Target, a bacterial DUF3828 domain-containing protein: MSRPTALFVLLIVAPLATAASDPRDVATRFYATLQAGGPDQGVIAPLLGDALRAAIDAQRGYERACTALAAPDEKPHMLDQSPYLMAPDRPETVKIGLPGVSGDAAWIPVEMAIGDYRWTDRVLLQQQGQDWKIMDIRWGQGGSLIGRLKDFSAFRCTAAHR

Starting design, a 74-residue minibinder: MESKLGIEVLSLTRDHVVVRLPSGQVFRLRVNAEGVPSIRLAVAVGKAMPGVTSQAVFEDRPRIVQAAREEARR

Co-folded model of the target and the binder:
Amino acid sequence: MSRPTALFVLLIVAPLATAASDPRDVATRFYATLQAGGPDQGVIAPLLGDALRAAIDAQRGYERACTALAAPDEKPHMLDQSPYLMAPDRPETVKIGLPGVSGDAAWIPVEMAIGDYRWTDRVLLQQQGQDWKIMDIRWGQGGSLIGRLKDFSAFRCTAAHR
Amino acid sequence: MESKLGIEVLSLTRDHVVVRLPSGQVFRLRVNAEGVPSIRLAVAVGKAMPGVTSQAVFEDRPRIVQAAREEARR
């Protein structure tokens, strides 16, 4: 089969494939945003898979409902921190590890530190088209973000009394 | 409540837990709504023993959290 200048053109087209997402890039952006600590839902929300985003939205609705039931001078039942980190502290350092990829799923170890204390969470991502989306985070000492949201909202808030 | 290592939860509120270490030293730690203490110690009270630090208390946090959850069920 004759194939002449097309092979030469294919080499030139290789740079056009740079638009495909990398699961490490997604994790890097996600944790940099968490480390910075400001409100940045516009950066985080697009990185989440639909199921995780829905679970986060449901948690926010649950917290609003609990807030409406709390007395005006009582702190409502809410996480009042990033749900994406087990402890209320932001990490001082973040190191994104190498992904373990199986099909359209990836697990990435993320090493974090505060002072001399270090821990590793694992981020689950799933490929959706050309993008990788965060589906869950497994805490270094067990449990997960999805499990946290379920467990936290299992508490039934009741009306404060007069 | 006492942990297997002798860590005793003295009190728990929405914002803080007070624990006693086997050394007798007492710490007041910031906690989140789930009872997870801050990695950075907010307050330390009592007599120091050699080698006891706020970091050591945080490293034992799984037992502090478990003790706090068991106390809340009473």
């Amino acid at each position: 089969m004759s194939r002449p200048t097309a092979l030469f053109v294919l080499l030139i087209v290789a740079p056009l494939a740079t638009a495909a997402s990398d699961p490490r890039d997604v994790a890097t952006r996600f944790y940099a945003t968490l480390q910075a600590g400001g409100p940045d839902q516009g950066v985080i929300a697009p990185l989440l898979g639909d199921a995780l985003r829905a679970a986060i939205d449901a948690q926010r609705g649950y917290e609003r409902a609990c807030t409406a039931l709390a007395a005006p001078d009582e702190k409502p039942h809410m996480l009042d921190q990033s749900p994406y980190l087990m402890a209320p502290d932001r990490p001082e350092t973040v190191k994104i590890g190498l992904p373990g990829v199986s099909g359209d799923a990836a697990w990435i170890p993320v090493e974090m530190a505060i002072g001399d204390y270090r821990w590793t969470d694992r981020v689950l991502l799933q490929q959706q088209g050309q993008d990788w989306k965060i589906m869950d985070i497994r805490w270094g000492q067990g449990g997960s973000l999805i499990g946290r949201l379920k467990d936290f909202s299992a508490f039934r808030c009741t009306a404060a009394h007069r | 409540m006492e942990s297997k290592l002798g860590i005793e939860v003295l009190s728990l509120t929405r914002d803080h837990v007070v624990v006693r270490l086997p050394s007798g030293q007492v710490f007041r730690l910031r906690v989140n709504a789930e009872g997870v203490p801050s990695i950075r110690l907010a307050v330390a009270v009592g007599k120091a023993m050699p080698g006891v630090t706020s970091q050591a208390v945080f490293e034992d946090r799984p037992r502090i959290v478990q003790a706090a959850r068991e106390e809340a069920r009473r």

The target site combined loops spanning Glu74 to Gln81 and Met86 to Arg90 with strand residues including Glu92, Ile114, Tyr117 and Trp119, and helical Arg148 and Phe152. Initially, binder Ile39 lay against target Ile114, Tyr117 and Trp119, and the binder's second helix also met Tyr117. Binder Asp15, Glu34 and Arg40 formed salt bridges with target Lys75, Arg148 and Glu92, respectively. All structures and effects on binding were computed by prediction, and none was measured.

## Variant 1

Mutation of binder glutamine 55 to glutamate, in the second helix, came out ahead in the prediction. Both side chains rested on target Tyr117, although glutamate brought a like charge near Asp116. New contacts elsewhere may have outweighed that repulsion: binder Arg30 reached target Pro88, while binder Arg40 and Ser54 hydrogen-bonded to the target's Arg90 backbone and Asp116, respectively. This variant became the incumbent, the basis for further mutations.

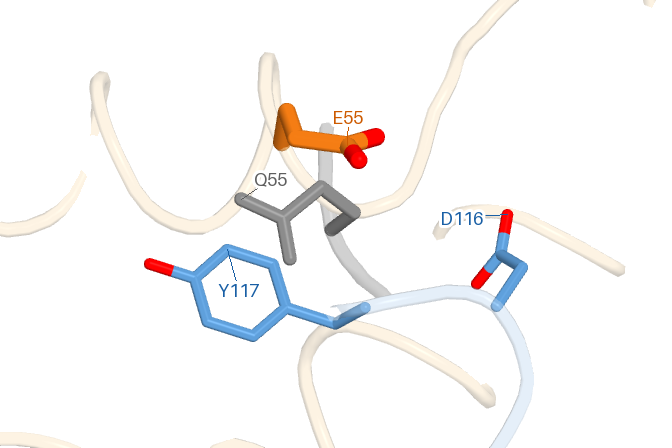
Glutamine 55 (gray) to glutamate (orange) beside target Asp116 and Tyr117 (blue), with the old binder laid onto the new pose. Only one of the repeated predictions is pictured each time, with dashes for its possible hydrogen bonds; the text counts only contacts that most of the models share.

## Variant 2

With binder valine 36 to phenylalanine and phenylalanine 58 to lysine, computed binding went down sharply. The loop valine had touched target Ala87 and the helical phenylalanine Tyr117, but the variant had no reliable placement. Crowding in the loop or loss of ring packing could have been responsible.

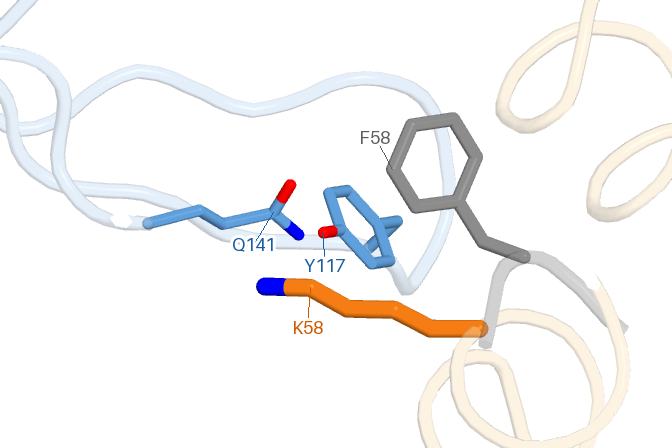
Phenylalanine 58 to lysine, overlaid on the earlier pose, with target Tyr117 and Gln141.

## Variant 3

Changing binder valine 31 to isoleucine left the design far behind in the prediction. This loop residue had made no persistent target contact, yet the complex became uncertain. Interface contacts did not explain the loss.

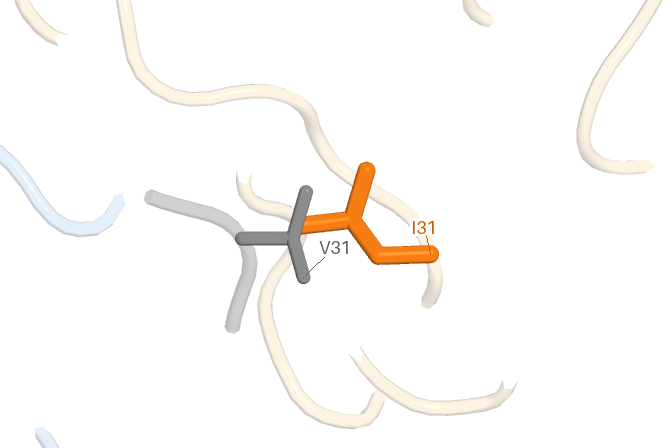
Valine 31 to isoleucine, with no target residue close enough to draw.

## Variant 4

Binder leucine 41 to asparagine, in the first helix, sent computed binding far down. Neither residue steadily touched the target, but binder Ile39 lost target Ala87 and Trp119, and binder Arg30 lost Pro88, while Val36 regained Met86. The polar replacement may have unsettled the helix that presented Ile39.

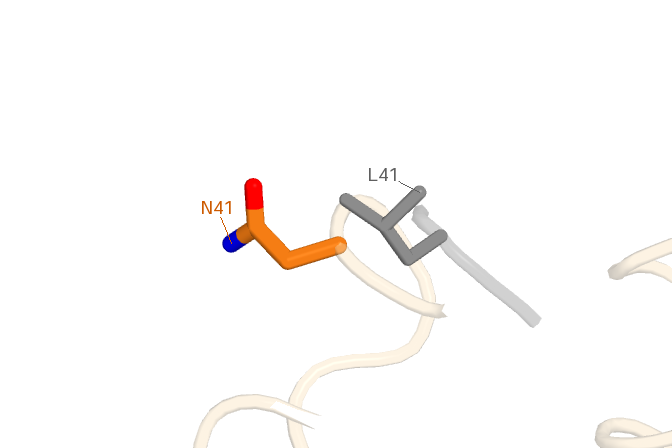
Leucine 41 to asparagine, with no target residue in drawing range.

## Variant 5

The mutation of binder phenylalanine 58 to tyrosine came out far behind in the prediction. Phenylalanine had leaned on target Tyr117, whereas tyrosine gave no dependable complex. The added hydroxyl may have been hard to accommodate there.

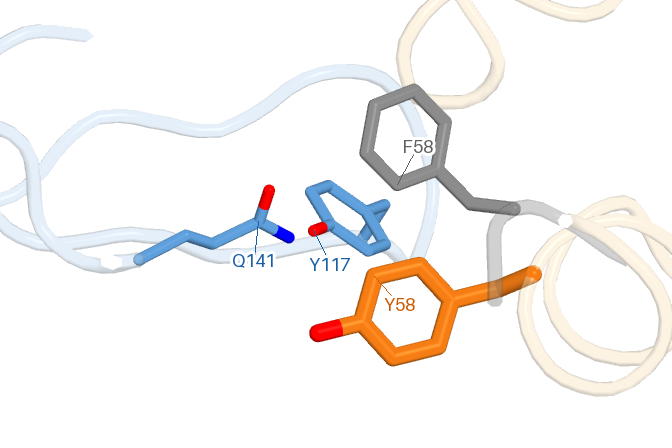
Phenylalanine 58 to tyrosine, overlaid on the earlier pose, with target Tyr117 and Gln141.

## Variant 6

On mutation of binder glutamate 55 to asparagine, computed binding dropped steeply. Position 55 lost its packing with target Tyr117, and the contacts from binder Arg30 to target Pro88 and from Ser54 to Asp116 disappeared. Asparagine, shorter than glutamate or glutamine, probably lacked the reach to cover the ring.

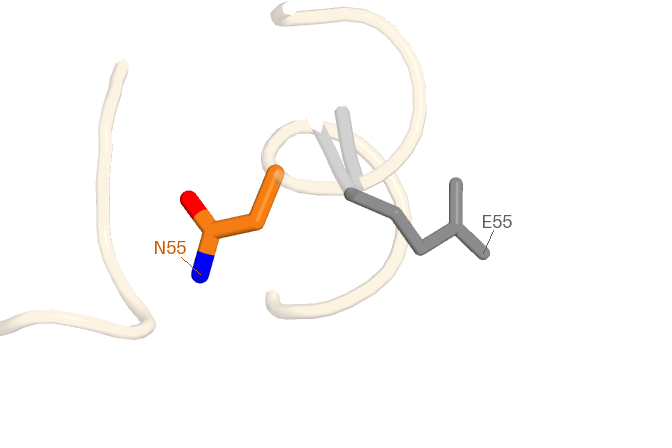
Glutamate 55 to asparagine, with the old binder on the new pose and no target residue near enough to show.

## Variant 7

Together, binder glutamate 34 to isoleucine and serine 54 to histidine fell far behind in the prediction. No trustworthy pose emerged. The loop glutamate had paired with target Arg148 and touched Leu79 and Phe152, while serine had hydrogen-bonded to Asp116. Losing the salt bridge was a plausible cost, but the mutations were not separated.

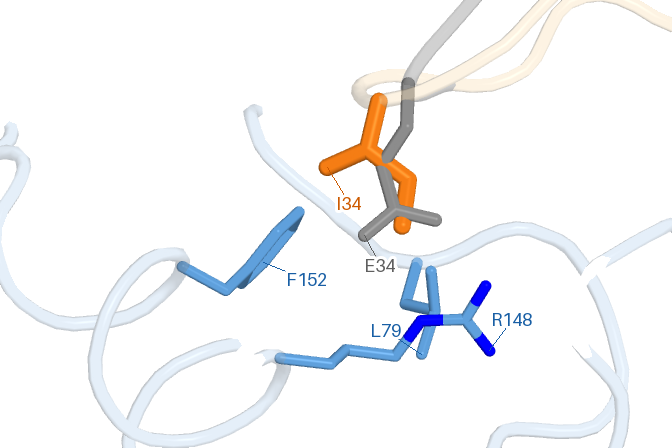
Glutamate 34 to isoleucine, with target Leu79, Arg148 and Phe152.

## Variant 8

Binder arginine 61 to lysine, in the second helix, lowered computed binding greatly. Arginine had hydrogen-bonded to target Gln141, and with lysine the binder could not be placed reliably. Retaining positive charge was evidently insufficient in this background.

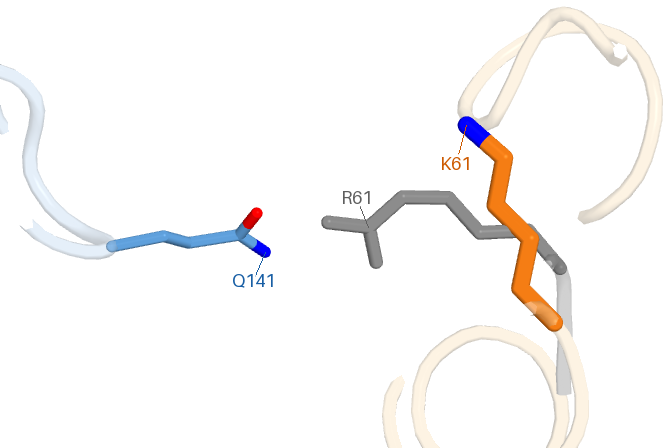
Arginine 61 to lysine, overlaid on the earlier pose, with target Gln141.

## Variant 9

The variant carrying binder valine 43 to leucine came out far behind in the prediction. Valine, in the first helix, had only grazed target Ile114, Asp116 and Tyr117. Leucine settled against Ile114, but binder Arg30 lost target Pro88, suggesting that the extra bulk shifted the fit elsewhere.

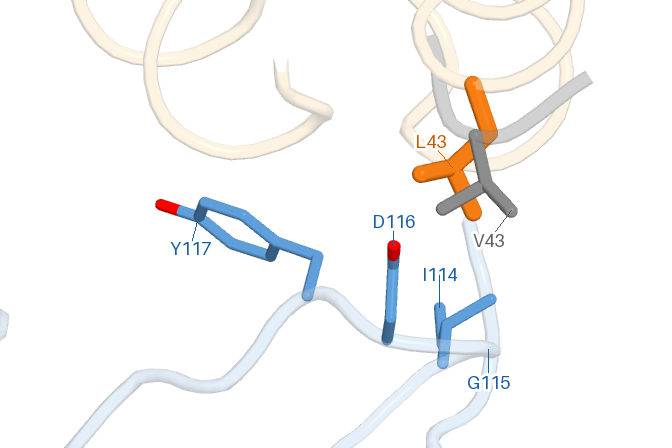
Valine 43 to leucine, with target Ile114, Gly115, Asp116 and Tyr117.

## Variant 10

With binder proline 62 to tyrosine and alanine 68 to leucine, computed binding went up. Neither second-helix position held a steady target contact before or after. Binder Val36 regained target Met86, and binder Glu55 no longer sat close to target Asp116. Removing proline may have regularized the helix, or leucine may have improved internal packing. Both mutations entered the incumbent, their contributions unresolved.

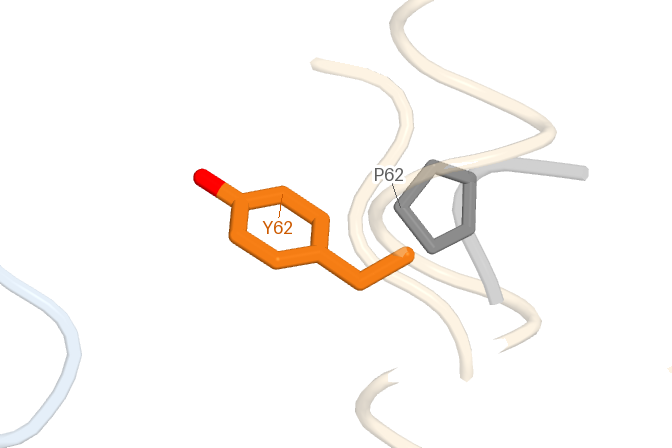
Proline 62 to tyrosine, with no target residue close enough to draw.

## Variant 11

Changing binder phenylalanine 58 to histidine put the design far behind in the prediction. In the incumbent, phenylalanine touched target Met86, Tyr117 and Gln141; histidine kept only Gln141. Binder Ala42 gained target Tyr117, but binder Arg40, Ser54 and Glu55 each lost contact with a partner. The smaller, more polar ring seemed a poorer match for this surface.

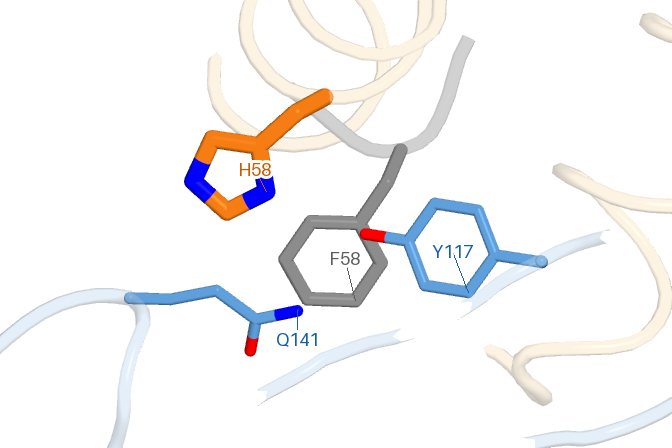
Phenylalanine 58 to histidine near target Tyr117 and Gln141, with the old binder on the new pose.

## Variant 12

Combining binder asparagine 32 to aspartate with arginine 40 to lysine drove computed binding far down. Asparagine had hydrogen-bonded to target Gln81 and the Met86 backbone, and arginine had engaged Asp89, Arg90, Glu92 and Ile114. No convincing pose remained. Aspartate lacks the amide donor and lysine the broad guanidinium group, so either could have contributed.

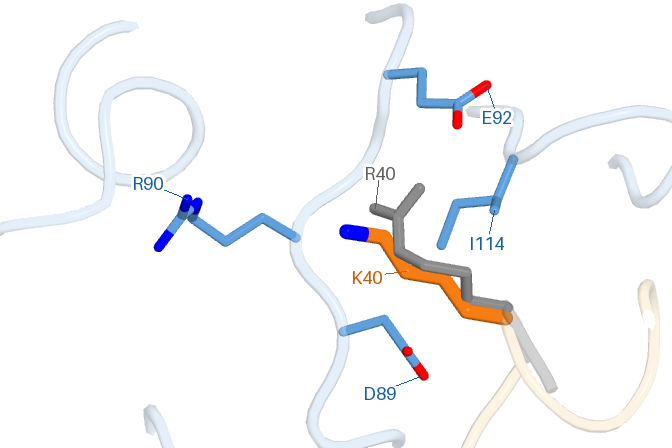
Arginine 40 to lysine, with target Asp89, Arg90, Glu92 and Ile114.

## Variant 13

Binder phenylalanine 58 to lysine, this time alone, came out far behind in the prediction. Lysine retained target Tyr117 and hydrogen-bonded to the Arg118 backbone, but gave up Met86 and Gln141. Changes elsewhere matched those seen with histidine. The new bond apparently could not replace nonpolar packing.

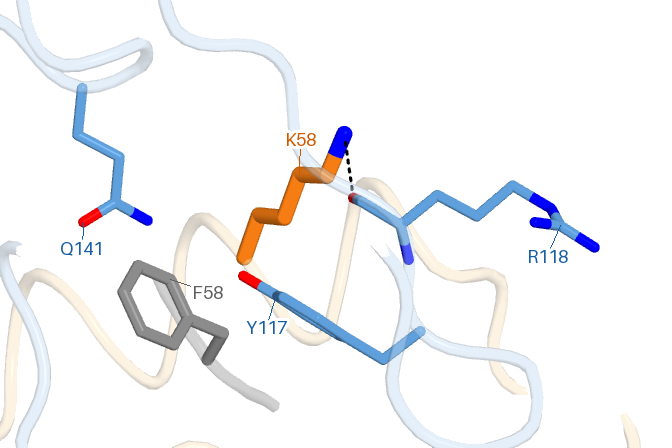
Phenylalanine 58 to lysine near target Tyr117, Arg118 and Gln141, with the old binder on the new pose.

## Variant 14

Mutation of binder arginine 61 to valine raised computed binding. Arginine by then had no persistent target contact, and valine made none. Binder Asn32, Glu34 and Phe58 lost packing with target Pro88, Leu79 and Met86, respectively, so contacts did not explain the gain. This variant became the incumbent.

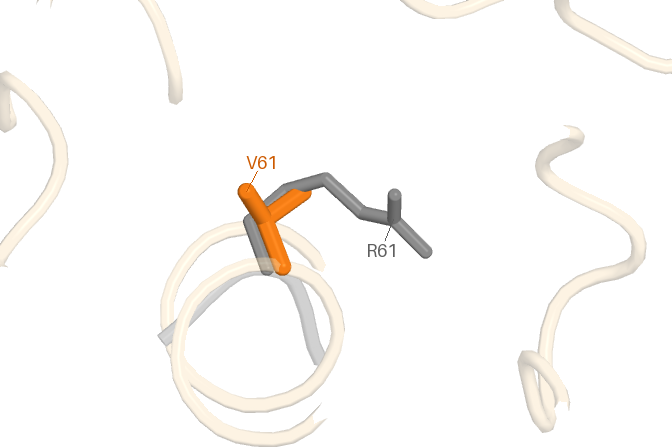
Arginine 61 to valine, with no target residue in drawing range.

## Variant 15

Binder arginine 30 to leucine and arginine 40 to histidine jointly fell far behind in the prediction. The binder's placement became uncertain. Arg30, on the third strand, had bonded to the target Asp80 backbone and lain against Pro88, while Arg40 had paired with target Glu92. Either shorter replacement may have failed to sustain these polar links.

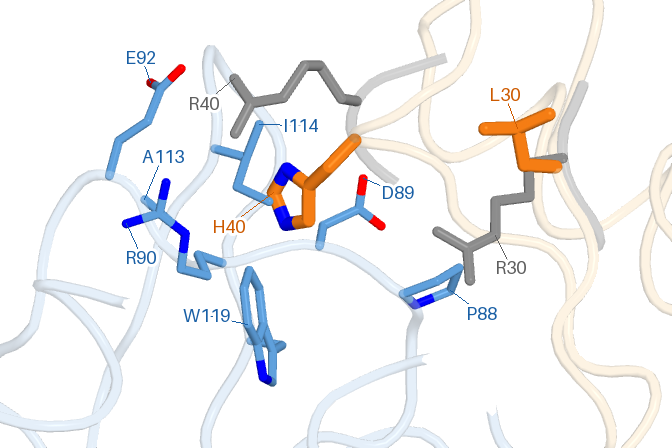
Arginine 30 to leucine and arginine 40 to histidine, overlaid on the earlier pose, with target Pro88, Asp89, Arg90, Glu92, Ala113, Ile114 and Trp119.

## Variant 16

Changing binder serine 54 to alanine left computed binding about level. Alanine kept the packing with target Tyr117 but lost the hydrogen bond to Asp116, which therefore appeared dispensable. The incumbent was retained.

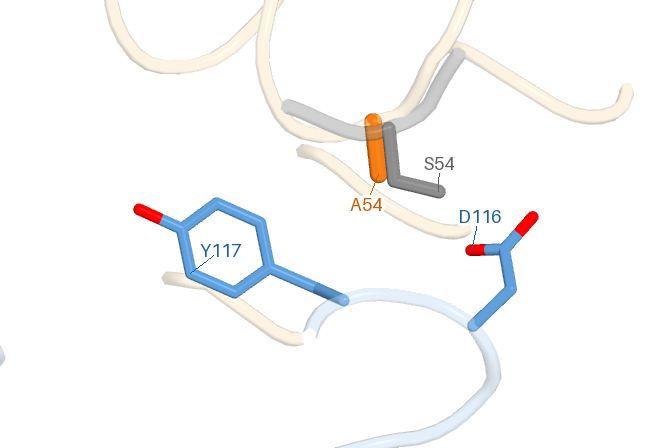
Serine 54 to alanine, with target Asp116 and Tyr117.

## Variant 17

Binder asparagine 32 to serine came out roughly even in the prediction and was not kept. This loop position exchanged hydrogen bonds to target Gln81 and the Met86 backbone for contact with Pro88. Either the bonds contributed little or the packing compensated.

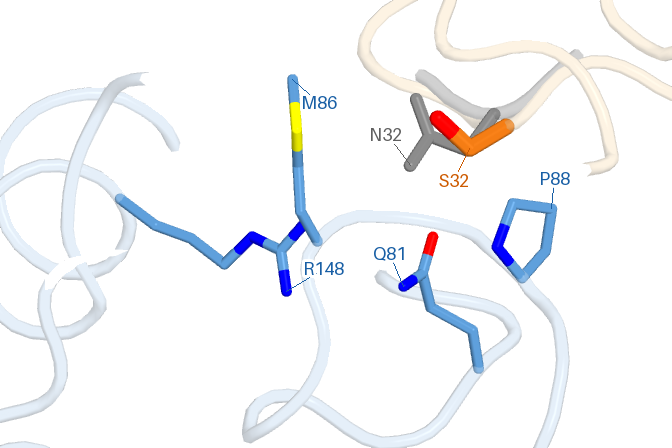
Asparagine 32 to serine, with target Gln81, Met86, Pro88 and Arg148.

## Variant 18

With binder glutamate 55 to tyrosine and phenylalanine 58 to valine, computed binding was essentially unchanged. Tyrosine preserved glutamate's contacts with target Tyr117 and the Arg118 backbone and added a bond to the Asp116 backbone. Valine kept Tyr117 but lost Gln141. Gains at one position may have offset losses at the other, and the incumbent stayed.

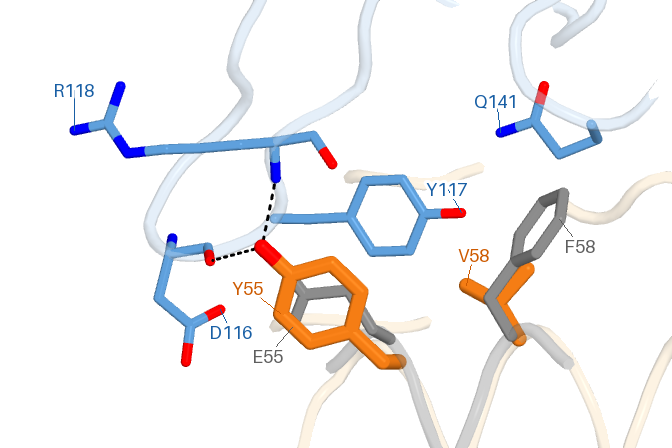
Glutamate 55 to tyrosine and phenylalanine 58 to valine, with target Asp116, Tyr117, Arg118 and Gln141.

## Variant 19

Binder arginine 30 to tyrosine brought computed binding down sharply. Arginine had reached the target Asp80 backbone and Pro88, whereas tyrosine yielded no credible complex. A rigid ring probably could not reproduce that long, flexible hydrogen-bond donor.

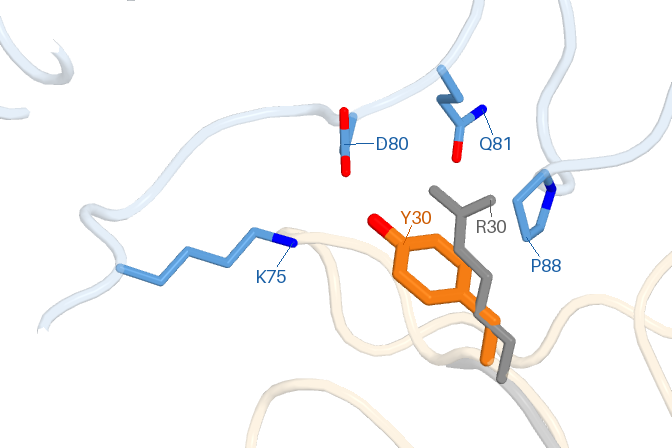
Arginine 30 to tyrosine, overlaid on the earlier pose, with target Lys75, Asp80, Gln81 and Pro88.

## Resulting design

Variant 14 was best overall and came out far ahead of the start in the prediction, with a confidently modelled interface. It carried glutamine 55 to glutamate, arginine 61 to valine, proline 62 to tyrosine and alanine 68 to leucine, all in the second helix. In this complex, binder Tyr62 touched target Met86.

Final sequence: MESKLGIEVLSLTRDHVVVRLPSGQVFRLRVNAEGVPSIRLAVAVGKAMPGVTSEAVFEDVYRIVQALREEARR

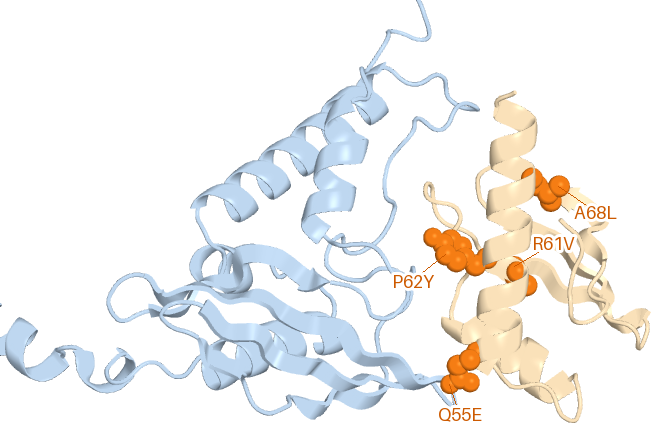
The final complex, with the target pale blue, the binder pale orange and side chains differing from the start as orange spheres.

The predictions favored nonpolar packing around target Tyr117. Binder position 58 suited phenylalanine and tolerated valine alongside Tyr55, whereas tyrosine, histidine and lysine were strongly disfavored. Position 55 appeared to need enough length to reach Tyr117, as glutamate had and asparagine lacked. Binder Ile39, never varied, covered target Ala87, Ile114, Tyr117 and Trp119.

Around this patch, the predictions favored keeping binder Arg30 at the target Asp80 backbone. They also supported binder Glu34 and Arg40 opposite target Arg148 and Glu92, though only through paired mutations. Hydrogen bonds from binder Asn32 and Ser54 appeared expendable. The second helix fared better with uncharged, largely hydrophobic residues at 61, 62 and 68, while extra bulk at 31 or 43 and a polar residue at 41 were changes to avoid.